# Mutating a minibinder against a PTS EIIA type-2 domain

The starting design is a 63-residue helical minibinder, modelled against a PTS EIIA type-2 domain-containing protein from an Elusimicrobiota bacterium.

Target: MLPFFPDKKDPPPPALGTPENLSAKVPGLVRPKKVRISKILSEDLVIRAPEGVGKNELIELLVNRLCESKGLKDPRLFLAKVLEREQGISTTLDTGLSLPHARTDSIKNIVAALALAPKGIVDPKQSDLTIKLMFLFFSSNRSEMLPLHLQLLRGVSSLFQPSLIEQLSAASNPAAALEIIRKVEAQ

Starting design: MKEELDEAMERLEDKFIRNPDDFSEETRKRAEELLEAAYIIVGTDNGDKAIELFEEARKLLSQ

The two are predicted to dock like this:
Amino acid sequence: MLPFFPDKKDPPPPALGTPENLSAKVPGLVRPKKVRISKILSEDLVIRAPEGVGKNELIELLVNRLCESKGLKDPRLFLAKVLEREQGISTTLDTGLSLPHARTDSIKNIVAALALAPKGIVDPKQSDLTIKLMFLFFSSNRSEMLPLHLQLLRGVSSLFQPSLIEQLSAASNPAAALEIIRKVEAQ
Amino acid sequence: MKEELDEAMERLEDKFIRNPDDFSEETRKRAEELLEAAYIIVGTDNGDKAIELFEEARKLLSQ
């Protein structure tokens, strides 16, 4: 029984290729340099979490708001997809950021919603982690869209550092929150 | 170092995208979750953890 990887050596690279051979060979591949998070959000998709709401309740609130805003007809489908993903590897960071997400066949472009939770929401799977901000999004399930999906995750985690989360806790309304995000993103 | 990790992650993505039928549904789901976790962690500047997650994804996709 081999409890570890087989002791195979990696084959030598066929040749030291240029970086262009990595992504230029996949037609329709979307590989952005930077994802503009403030362009994905709109005022009606930024909310303050109700007091006392749990994590899954907030996910459902955001899914319902997102589907209403974007004219998506089946919020139960989107909710099922994101709750299924929540059973996998955790997307809650010790910075207070929660990143519930899923890919689905039901959309073409990324759609996103944001909730501010300055009083904190305990993550039920990680009781020592507190959610202060939830960024919920869905991406297309087409395989050529995977790089965009991954870059968005990187972009969101890079953007919503504790200092920005703290600034957002003081925002008086969704327009103010979006303006703070836009300014920090432009720096 | 980050540039080398980024290039390795993109190379694994391209392999994953080009060869959708090479992997079972369960393997694709698990590898995607590992890649997601790696990208999230790269955004928080925790490179050692990101490398661990990337290597786990790479191992799954090498079967």

The binder's first helix sets acidic side chains against the target's Arg31 and Arg154. Its second runs from the target's Ile89 loop, past His101, to the helix bearing Leu146, Leu150 and Ser157. Nothing here has been tested at the bench: structures and effects on binding alike are computed. Each variant is made from the template, the best design so far, and compared with it.

1. Should D14Q/A37F be considered a downgrade from the template? Yes, a predicted downgrade. The binder's Asp14 forms a salt bridge with the target's Arg31 and rests against Ser23, whereas neutral Gln14 only grazes Pro147. On the second helix, Phe37 packs against the target's Ile89, which alanine hardly reaches, and the binder shifts. The lost charge pair may outweigh the added packing, though neither mutation is tried alone.

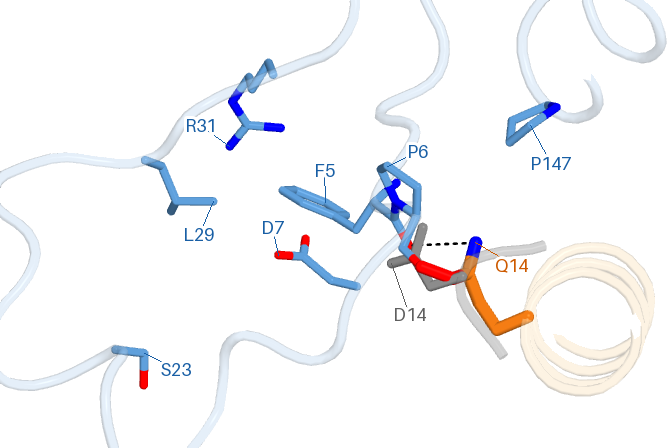
D14Q near the target's Ser23, Arg31 and Pro147, with the old side chain gray, the new one orange and target residues blue. Throughout, dashed lines are the polar contacts of just the one model drawn; the description keeps to bonds found in a majority of the models.

2. Is the effect of D6E/E32V on affinity enhancing, neutral or detrimental? Neutral, by prediction. The binder's Glu6 preserves aspartate's salt bridge to the target's Arg154. Val32 still touches the target's Leu146 but cannot pair with Arg103, and the binder's Glu10 loses its bridge to Arg31. Neither lost pair seems indispensable.

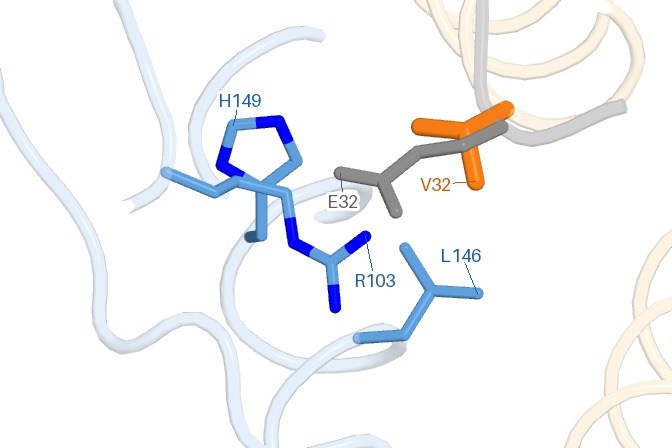
E32V beside the target's Arg103, Leu146 and His149.

3. Compared with the template, does E32Y/Y39I improve binding? No, predicted binding declines sharply. The binder's Tyr32 keeps the target's Leu146 and gives up Arg103, much as valine does. Ile39 retains the target's Leu150 and Arg154 and adds Leu153, but the binder's Ile17 and Leu35 lose packing along that same target helix. Perhaps bulk at 32, or a branched side chain replacing the flat ring at 39, disturbs the fit.

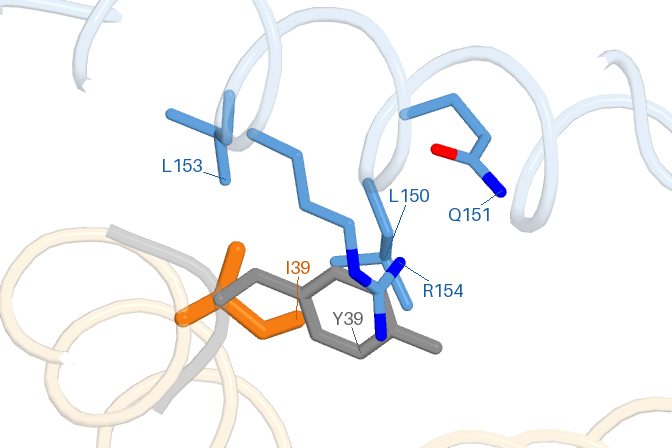
Y39I among the target's Leu150, Gln151, Leu153 and Arg154.

4. Does E7S/L35E/E36R favour or disfavour binding? The model strongly disfavours it. The binder's Glu36 normally pairs with the target's Arg85 and hydrogen-bonds to His101 and His149. Arg36 abandons them for Leu29 and Ser143 as the binder adopts a different pose. Glu35 finds the target's Arg103 while staying against Leu150, and position 7 has no lasting contact either way. A positive charge plausibly cannot settle in a site suited to a carboxylate.

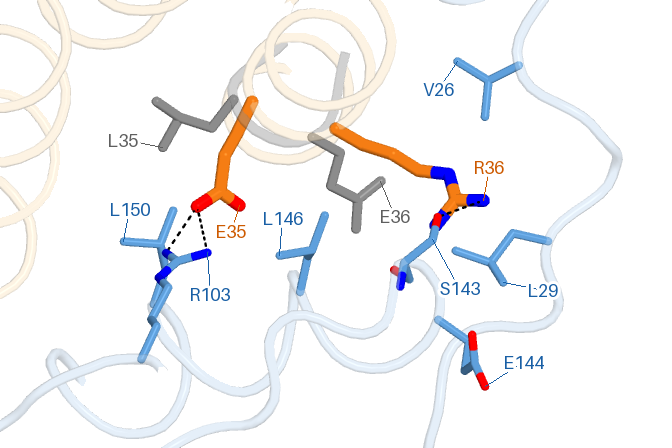
E36R and L35E, with the old binder laid onto the new pose, near the target's Leu29, Arg103, Ser143 and Leu150.

5. Is E32R/E36R a step down from the template? Yes, a large one in the prediction. The binder's two glutamates pair with the target's Arg103 and Arg85, so the replacements would face like charges. The binder docks differently, with Arg32 against the target's Pro147 and Arg36 just brushing it. Both variants carrying Arg36 lose the original pose, which points toward that position without isolating it.

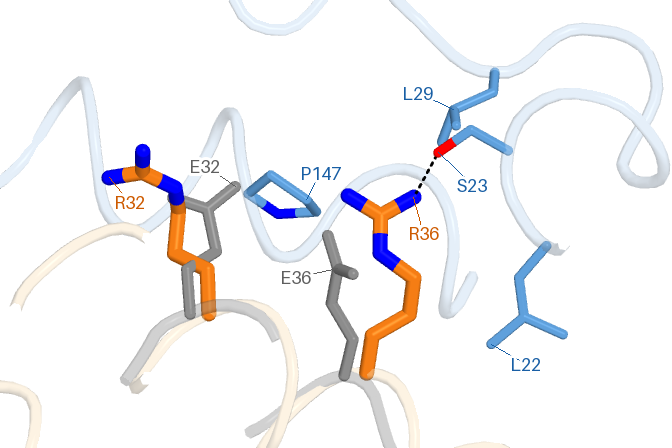
E36R and E32R, with the old binder laid onto the new pose, near the target's Leu22, Ser23, Leu29 and Pro147.

6. How should we classify E7P/Y39F: enhancing, neutral or detrimental? Its computed effect is neutral. The binder's Phe39 lies against the target's Leu150 and Arg154 just as tyrosine does, suggesting that the hydroxyl is dispensable. Pro7 makes no steady contact. The pose shifts and the binder's Glu13 and Asp14 both lose their bridges to the target's Arg31, so the Asp14 bridge alone may not explain the first variant.

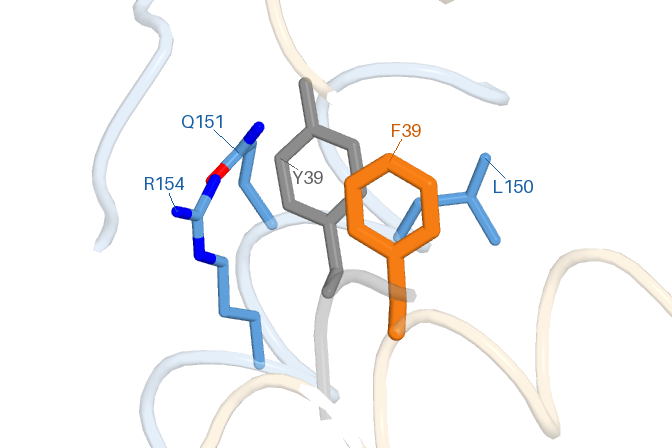
Y39F beside the target's Leu150, Gln151 and Arg154.

7. Does F16W/E32D/Y39I bind better than the template? No, it is predicted to bind far worse. The binder's Trp16 keeps the target's Leu146, shorter Asp32 keeps Arg103 but loses Leu146, and Ile39 keeps Leu150 and Arg154. As the pose shifts, the binder's Glu10 leaves Arg31 and Ile17 leaves Ser143. Both Ile39 variants fare badly while Phe39 is tolerated, hinting that the ring matters, although both also alter position 32.

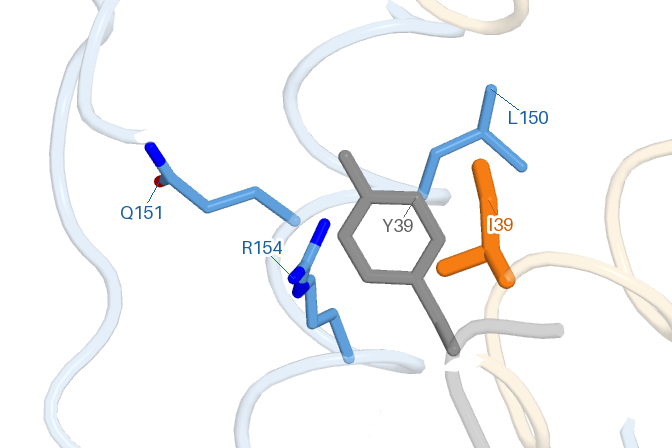
Y39I against the target's Leu150, Gln151 and Arg154.

8. Does E10D/K29Q/G43W help or hinder binding? Neither, according to the model. The binder's Asp10 maintains the bridge to the target's Arg31, while Gln29 forfeits lysine's bridge to Glu84. Where glycine scarcely touches the target, Trp43 hydrogen-bonds to Ser157 and packs against Ser158 and Gln161. Gains and losses may cancel, or these contacts may simply count for little.

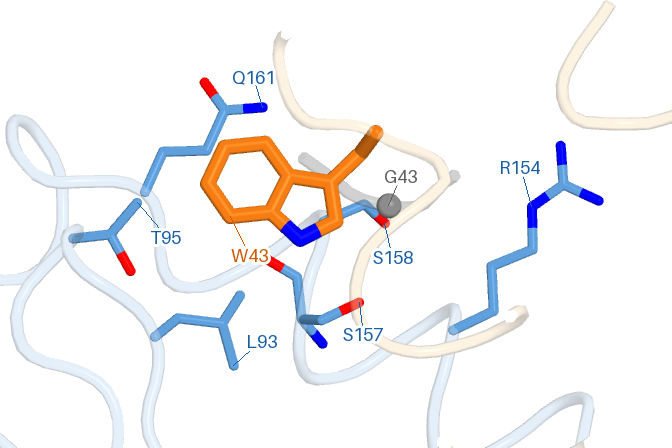
G43W near the target's Ser157, Ser158 and Gln161.

9. Should we count R11Y/E36L/T44V as a downgrade? Yes, predicted binding is weaker. The binder's Leu36 still packs against the target's His101, Leu150 and Leu153, but can form neither the Arg85 salt bridge nor the hydrogen bonds to the histidines. Val44 settles against the target's Ser157, position 11 stays out of contact, and the binder's Asp6 loses Arg154 as the pose shifts. The likeliest reading is that filling the space at 36 cannot replace its polar bonds.

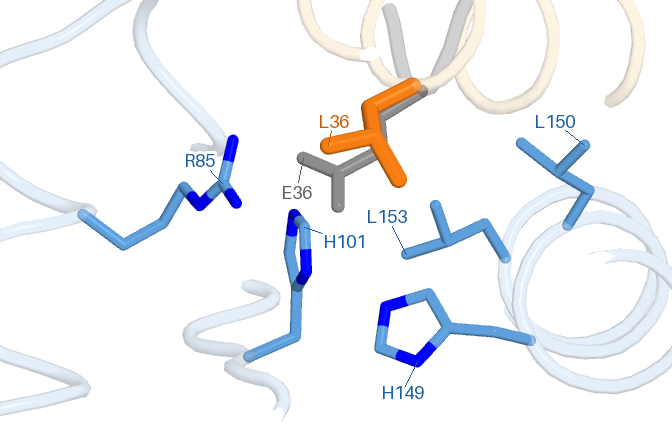
E36L among the target's Arg85, His101, His149, Leu150 and Leu153.

10. Would you call E7K/L34M enhancing, neutral or detrimental? Detrimental, as modelled. The binder's Met34 packs against the target's Ile89 as leucine does, and Lys7 has no steady partner. The binder's Glu10 loses its bridge to the target's Arg31, but that also happens in a neutral variant, so the contacts leave this decline unexplained.

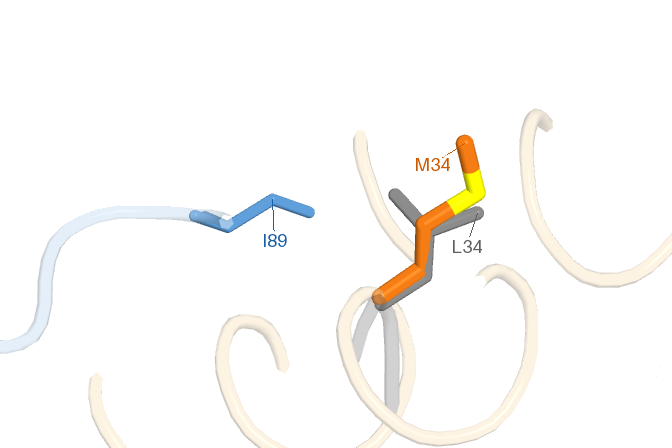
L34M beside the target's Ile89.

11. Set against the template, does D6E/E7R/T44V improve binding? Yes, predicted binding improves, and this becomes the template. The binder's Glu6 keeps the bridge to the target's Arg154, and Arg7 makes no lasting contact. Thr44 only skims the target's Leu93, Ser157 and Gln161, whereas valine, with a methyl replacing the hydroxyl, packs against Ser157. That snugger fit may help, but the credit belongs to the combination. Val44 also appears in the weaker Leu36 variant, so it guarantees nothing alone.

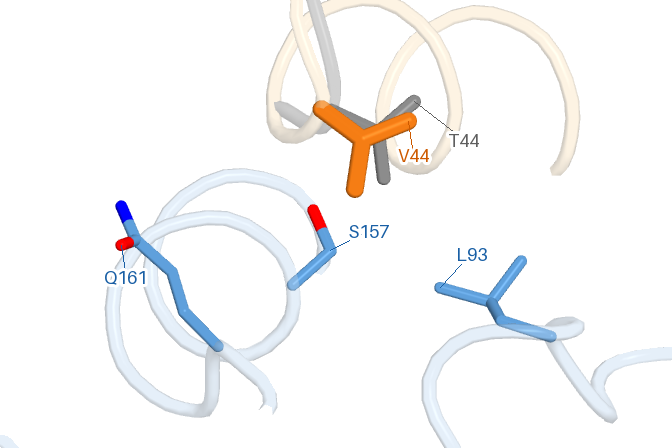
T44V near the target's Leu93, Ser157 and Gln161.

12. Is E33Q/I41M favourable or unfavourable for binding? Favourable in the prediction, and both mutations are carried forward. Like glutamate, the binder's Gln33 packs against the target's Arg85 and Ile89 and hydrogen-bonds to the Ile89 backbone. Met41 just reaches the target's Leu93, where isoleucine has no steady contact. A neutral amide may suit a backbone partner better, but the contacts change too little to settle the cause.

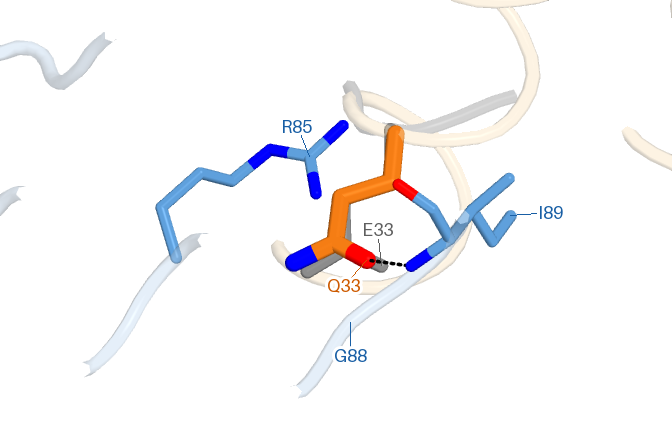
E33Q beside the target's Arg85, Gly88 and Ile89.

13. Is P20K/A37M/G47L a downgrade from the template? No, a predicted upgrade, and it becomes the template. The binder's Lys20 hydrogen-bonds to the target's Ser143, which proline's side chain cannot do. Met37 extends over the target's Ile89 and Thr91, where alanine makes little contact, and Leu47, on the third helix, stays off the interface. The pose shifts and the binder's Lys29 loses the target's Glu84, but the new contacts presumably compensate.

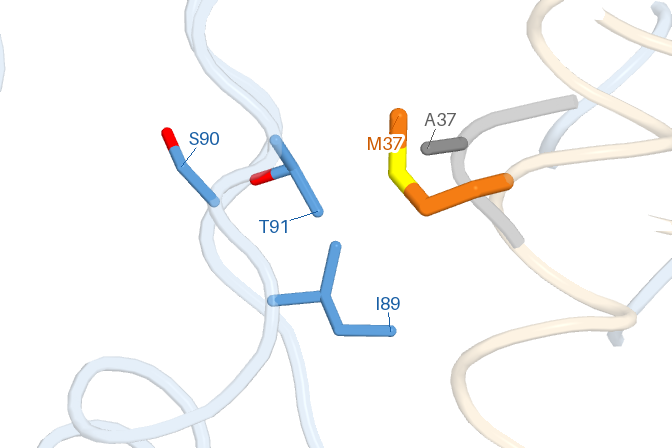
A37M against the target's Ile89, Ser90 and Thr91.

14. Where does F16L/E32K/E36D fall: enhancing, neutral or detrimental? It is predicted to be detrimental. The binder's Leu16 keeps the target's Leu146, while Lys32 loses it and lies against like-charged Arg103. Asp36 pairs with the target's Arg85 and Arg103 and bonds to both histidines, yet packs less extensively. The binder's Gln33 and Leu34 also come away from Ile89. The shorter acid or the reversed charge may be pulling the helix off that loop.

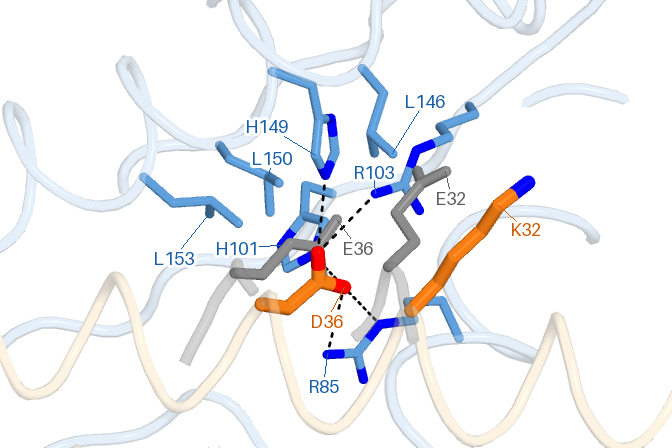
E36D and E32K near the target's Arg85, His101, Arg103, Leu146 and His149.

15. Does A8R/E13M/K59R improve on the template's binding? No, predicted binding is on a par. The binder's Met13 trades glutamate's bridge to the target's Arg31 for packing on Leu146 and Pro147, while keeping Leu150. Neither new arginine has a steady target contact. Position 13 lies between charged and nonpolar surfaces and seems able to use either.

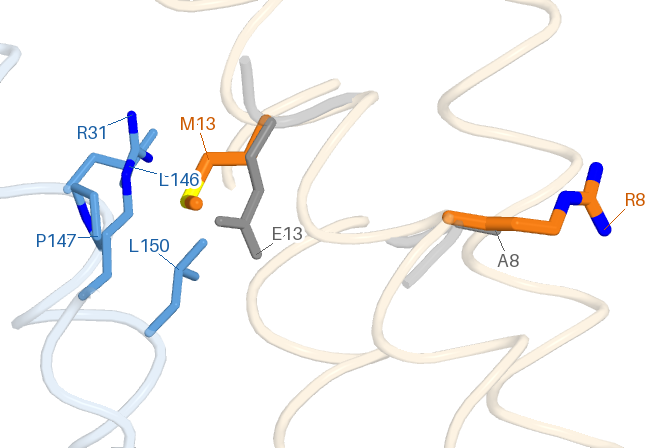
E13M and A8R, shown with the target's Arg31, Leu146, Pro147 and Leu150.

The best design overall is variant 13, which carries D6E/E7R/P20K/E33Q/A37M/I41M/T44V/G47L. It is predicted to bind far better than the start, with a confidently modelled interface.

Final design: MKEELERAMERLEDKFIRNKDDFSEETRKRAEQLLEMAYIMVGVDNLDKAIELFEEARKLLSQ

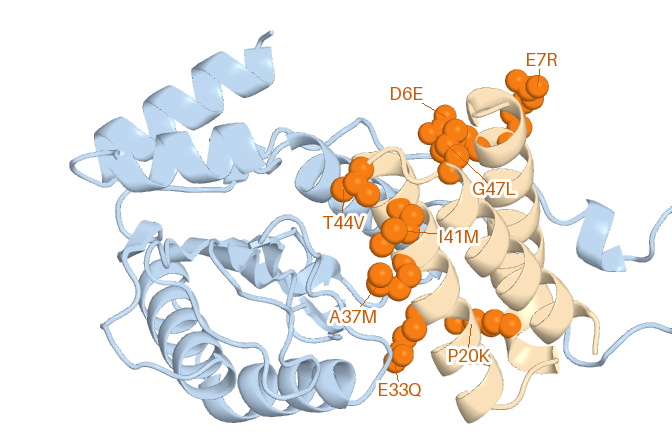
The final complex, with the target pale blue, the binder pale orange and side chains that differ from the start as orange spheres.

What does this target want? Above all, the predictions favour glutamate at binder position 36, facing the target's Arg85, His101 and His149. They favour an aromatic ring at 39 against Leu150 and Arg154, within nonpolar packing supplied by the binder's Phe16, Ile17, Leu35 and Ile40. At the target's Ile89 loop, the best design offers Gln33, Leu34 and Met37, with Lys20 and Val44 reaching the target's Ser143 and Ser157, though the new residues are only ever tried in combination. Acids facing the target's Arg31, Arg103 and Arg154 suit the surface, but several individual bridges appear expendable. The predictions argue against arginine, leucine or aspartate at binder position 36, positive charge at 32 and isoleucine at 39, with the caution that each comes alongside other mutations.